Nanobody design against bacterial acylphosphatase

The target is a bacterial acylphosphatase: MKAKILQINVIGRVQGVFFREYTRRTAQKLGITGWVKNCPDGSVELMASGTNEQLDALITWLYHGSPNAEVQKVFSKVISPEQTFHSFEITF

The starting nanobody, numbered sequentially like the target, is: QVQLQESGGGLVQAGGSLRLSCAASGRTSGIYIMAWFRQTPGKEREFVAAINWATGRTLYADSVKGRLTISRGNAKNTVSLQMNVLKPDDTAVYYCAALVVRRGIYSAYWGQGTQVTVSS

Folding the sequences together gives this model.
Amino acid sequence: MKAKILQINVIGRVQGVFFREYTRRTAQKLGITGWVKNCPDGSVELMASGTNEQLDALITWLYHGSPNAEVQKVFSKVISPEQTFHSFEITF
Amino acid sequence: QVQLQESGGGLVQAGGSLRLSCAASGRTSGIYIMAWFRQTPGKEREFVAAINWATGRTLYADSVKGRLTISRGNAKNTVSLQMNVLKPDDTAVYYCAALVVRRGIYSAYWGQGTQVTVSS
């Protein structure tokens, strides 16, 4: 019932393939708030707030990803809930 | 390594029903979530329903609430998707997915998909 926050790292060929835009759409459809960004090392990072079930569905989708993405690994950790998000956005 | 096999797809008239099934085999210990996604040509793969393996808690996409039901099947490591009051918009390839978690590392496995076609 209560939302939790995950910091998620996505490793693979995930930049330059519209990965962030597809992630934003999926997160919004799932009711997840937070953000997604490209990292300098070529990975993608998310901060995602939602119920366990919503977050689990997002992580499952992330392994499929955008059509041209190739996801190798997904890592996550729970973050203390001192943050509040009102939407899901691409950030920089 | 987990292998997923979907079954139950087919052609059905609008308003009709189908029941999809997905069986998981291989290294099935550690399955955390079983889920259904669907995809039409030219569109992104979209979430349909999921069930947490340990708790039985479910989640549904808004577009399918009240019409589709995910449940654990009678056979070991099986999930079902009961699909009622089907609409042409439900036409898609339906993919079974399993999320496995070991030591905080996720692995996802996907089936080959089963076609559902809803005619008017």

All structures here are computed, so every effect on binding is a prediction rather than a measurement.

The first step, G104A/S107E/A108P, is predicted to impair binding severely. In the binder's CDR3, A108 rests against target Y63, while S107 and G104 only graze target Y63 and S76. The variant has no reliable pose. Replacing glycine and adding proline may restrict the loop, but no single mutation can be blamed.

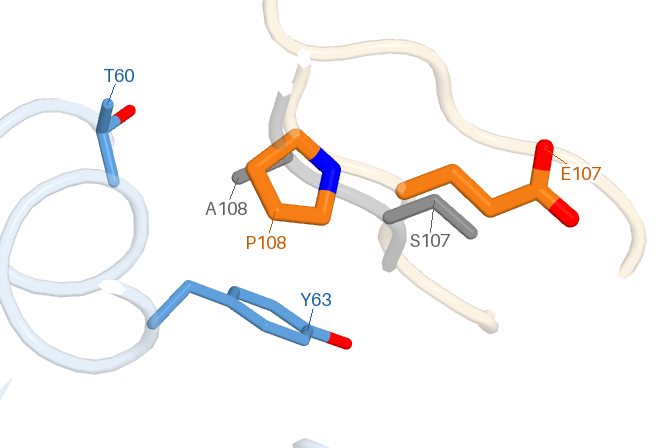
A108P and S107E near target T60 and Y63, with old side chains gray, new ones orange and target residues blue. These views use one predicted model apiece and draw its polar contacts as dashes; the text counts only contacts that most of the models share.

With I33Y/G104S/A108I, the modelled interface deteriorates sharply and no dependable pose emerges. I33 in CDR1 originally lies against target D56. All three side chains grow, so crowding is a possible cause.

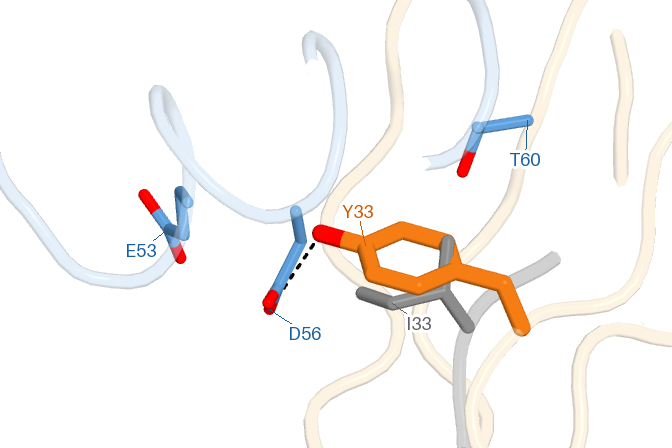
I33Y beside target E53, D56 and T60.

Y32D/I33R/A108W is also predicted to impair binding greatly. The parent's Y32 hydrogen-bonds to target D56, and an aspartate there could repel it, while tryptophan needs far more room than A108. Without a credible pose, both explanations remain guesses.

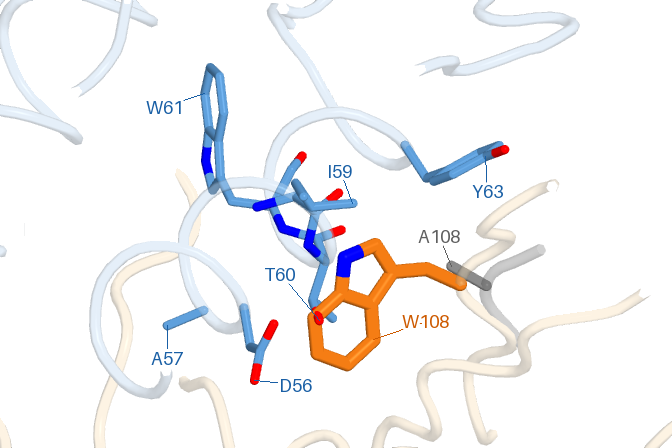
A108W overlaid on the parent's pose, with target D56, A57, I59, T60, W61 and Y63.

A large deterioration of the modelled interface follows Y32W/L59S/S107G. The mutations remove the Y32 hydroxyl and shorten L59, the CDR2 residue lying against target E53 and Q54. Either change might matter, but the model cannot place this variant with confidence.

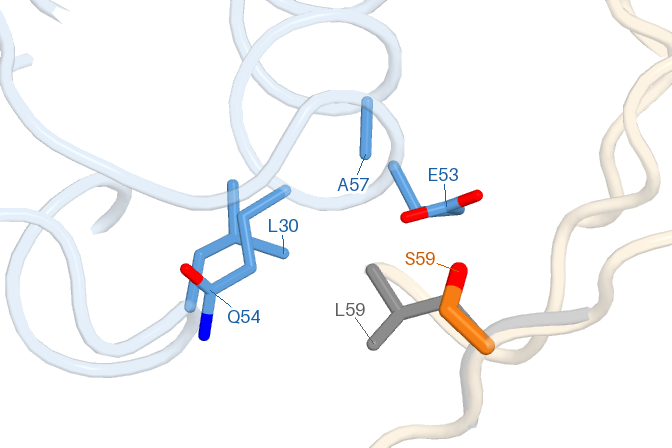
L59S overlaid on the parent's pose, with target L30, E53, Q54 and A57.

T55E leaves predicted binding about the same. Neither side chain at this CDR2 position makes a lasting target contact, although binder L99 gains one with target D56. The starting design remains the parent sequence.

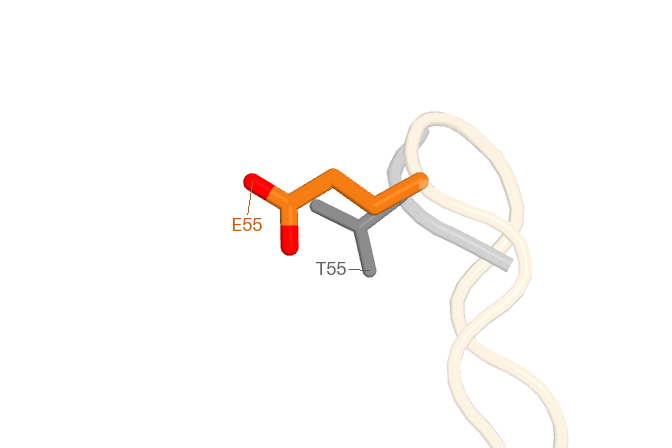
T55E, with no target residue close enough to draw.

I33T/R57K/I105E is predicted to improve binding and becomes the parent sequence. In CDR2, K57 keeps the arginine's packing and salt bridge with target E53, and in CDR3, E105 lies against target F75 as isoleucine did. T33 only brushes target D56, which binder L99 now contacts. A small polar residue may suit this acidic neighbor better than isoleucine, though the gain belongs to the set.

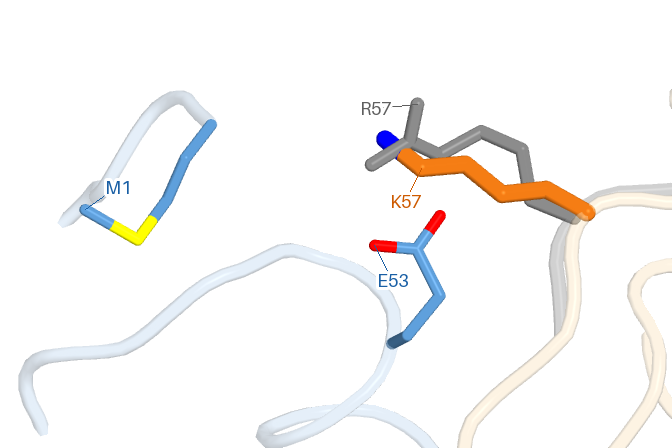
R57K beside target M1 and E53.

The modelled interface holds level with K57D/E105F/Y106V, which is not kept. D57 replaces the salt bridge with a like charge near target E53. V106 retains a backbone hydrogen bond to target Y63 but loses the tyrosine's contacts with target I59 and V74, and binder E46 loses a salt bridge to target K29. These losses may be offset by F105 lying against target K73 and F75, and by a new hydrogen bond from T33 to target D56.

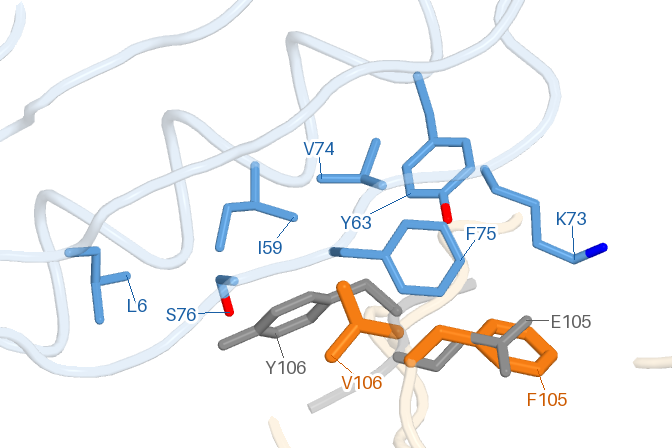
Y106V and E105F with target L6, I59, Y63, K73, V74, F75 and S76.

With Y32N/W53L/E105I, the modelled interface improves, giving a new parent sequence. N32 and the restored I105 touch the target only lightly, and CDR2 position 53 has no stable contact before or after. Elsewhere, T33 gains a hydrogen bond to target D56 and Y106 settles against target F75, while the salt bridge from E46 to target K29 disappears. The benefit may therefore come through neighboring residues.

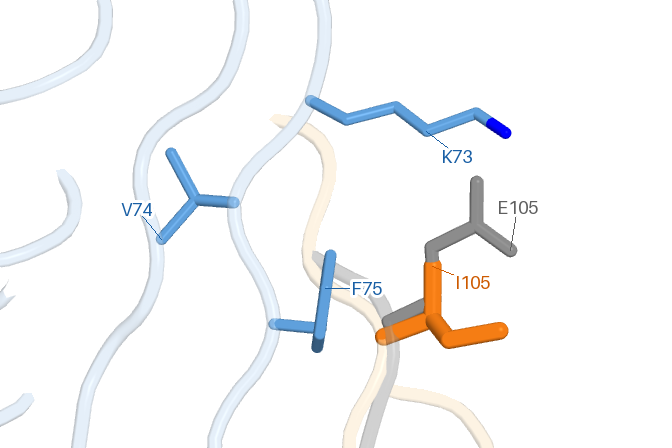
E105I beside target K73, V74 and F75.

R102V makes no appreciable difference to predicted binding and is set aside. This CDR3 position stays out of regular contact with the target, and Y106 loses its packing on target F75 at little apparent cost.

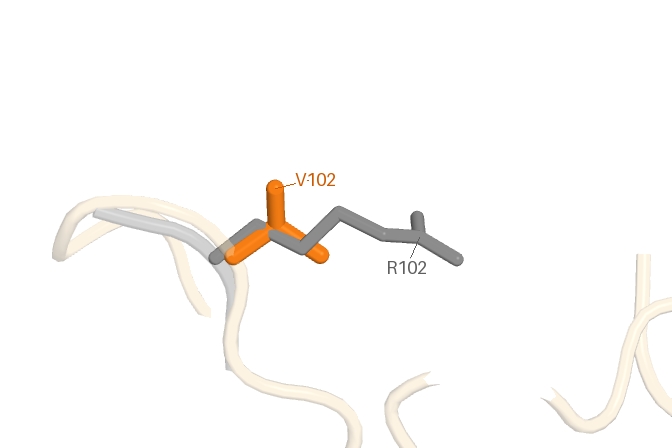
R102V, with no target residue within drawing range.

V101N, also in CDR3, is predicted to improve binding and is carried forward. Neither valine nor asparagine holds a target contact. However, binder T33, L99 and Y106 gain packing against target D56, I59 and S76 respectively, while A108 loses its contact with target T60. The effect seems indirect, perhaps because a polar residue favors a better-fitting loop shape.

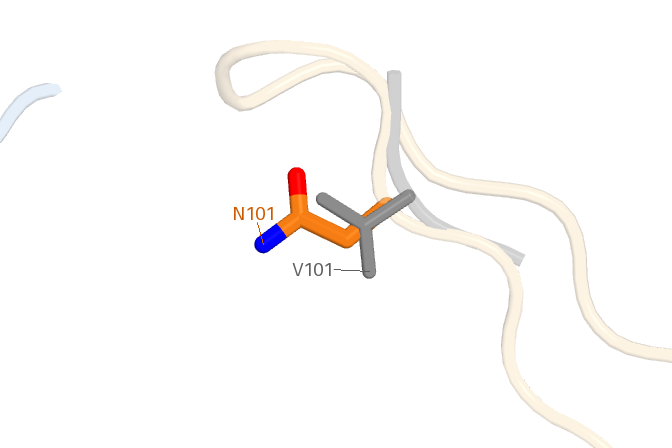
V101N, with no target residue near enough to show.

Predicted binding is essentially unchanged by Y106W, so tyrosine stays. Tryptophan preserves the packing against target I59, V74 and F75 and the hydrogen bonds to target Y63, V74 and S76. It loses packing on target S76, and L99 loses contact with target I59. The site appears to accept either aromatic ring.

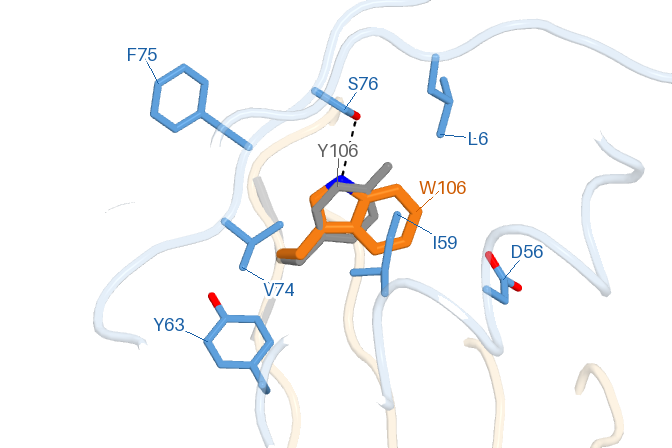
Y106W among target L6, D56, I59, Y63, V74, F75 and S76.

The modelled interface deteriorates badly with L59V/L99A/G104S, leaving no trustworthy pose. In the parent sequence, L59 covers target E53 and Q54, L99 in CDR3 covers target D56 and I59, and G104 forms a backbone hydrogen bond with target S76. Shortening both leucines could leave gaps, but their effects cannot be separated from that of the serine.

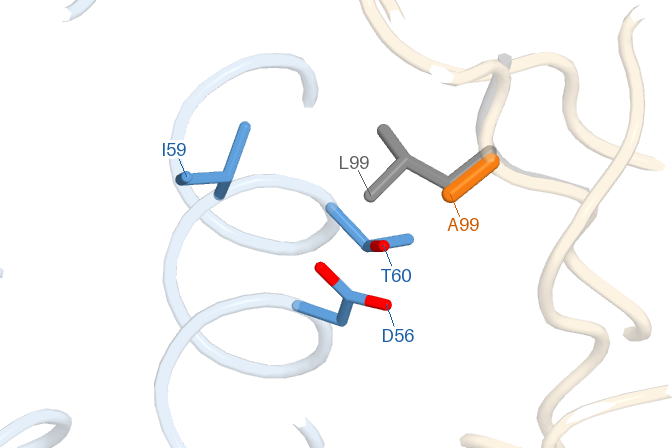
L99A overlaid on the parent's pose, with target D56, I59 and T60.

L99H alone is predicted to impair binding strongly. Histidine still lies against target D56 and I59, and A108 regains target T60. In the framework, however, F37 loses contact with target T60 and R45 loses its backbone hydrogen bond to target W61. The polar ring may fit this spot poorly and shift the binder along the helix.

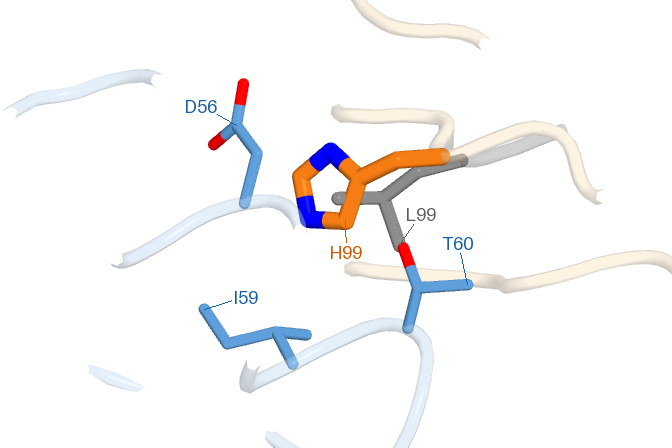
L99H beside target D56, I59 and T60.

A108G has little effect on predicted binding and is not adopted. Removing the methyl group leaves only a faint contact with target Y63, and the R45 hydrogen bond to target W61 is lost. That bond is missing with L99H too, so its loss alone seems insufficient to explain the drop there.

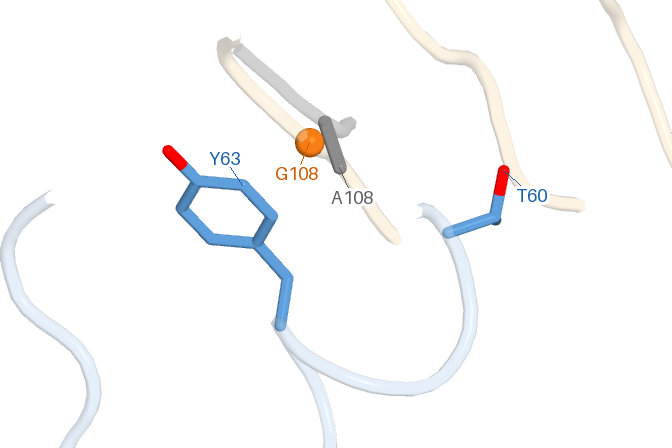
A108G beside target T60 and Y63.

With I105E, the modelled interface neither improves nor deteriorates, and isoleucine stays. Both residues just skim target V74 and F75, suggesting that this position contributed little to the earlier gains.

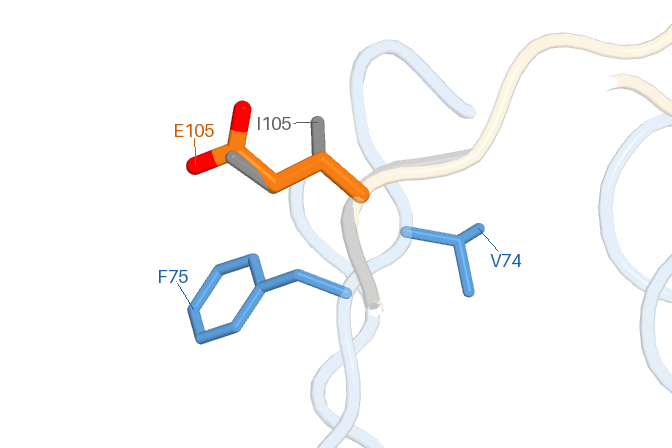
I105E beside target V74 and F75.

L99P/G104N/Y106W leaves predicted binding much as it is and is not kept. P99 contacts target D56 but not I59. N104 retains the backbone hydrogen bond to target S76 and also packs against it, while W106 keeps most of the tyrosine's contacts. Binder N52 gains packing and a hydrogen bond with target E53, and N32 loses a hydrogen bond to target D56. In this combination, neither L99 nor G104 is indispensable.

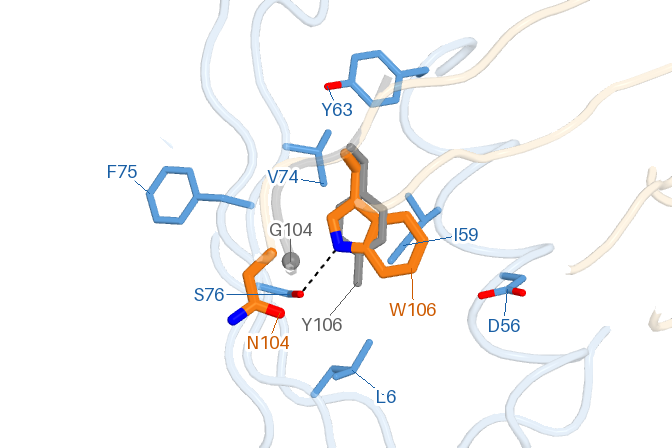
Y106W and G104N with target L6, D56, I59, Y63, V74, F75 and S76.

The best design carries Y32N/I33T/W53L/R57K/V101N. It has a confidently modelled interface and is predicted to bind far better than the starting nanobody: QVQLQESGGGLVQAGGSLRLSCAASGRTSGINTMAWFRQTPGKEREFVAAINLATGKTLYADSVKGRLTISRGNAKNTVSLQMNVLKPDDTAVYYCAALVNRRGIYSAYWGQGTQVTVSS

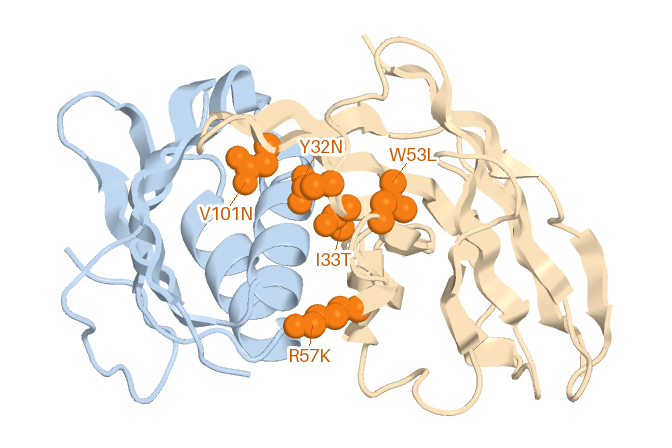
The final complex, with the target pale blue, the binder pale orange and side chains that differ from the start as orange spheres.

The predictions favor a binder that covers the target helix from E53 to H64 and reaches the strand from V74 to S76. The framework supplies much of this surface, although it is never mutated here. Binder F37, F47 and W110 lay aromatic rings against target L30, A57, T60, W61 and H64, while R45 contacts target W61 and H64 and E44 pairs with target R25.

In the loops, the favored design offers target D56 small polar hydrogen-bonding partners, N32 and T33, and covers target E53 with K57 and L59. Leucine suits binder position 99 over target I59, and polar N101 helps without direct contact. Either tyrosine or tryptophan serves at position 106, which joins the G104 backbone in hydrogen-bonding to the strand. Binder positions 55, 102 and 105 tolerate the substitutions tested.

The clearest mutation to avoid is L99H. The predictions also caution against residues larger than alanine at binder position 108, shorter ones at 59, alanine or serine at 104, aspartate or tryptophan at 32, and bulky residues at 33, although that evidence comes only from combined mutations.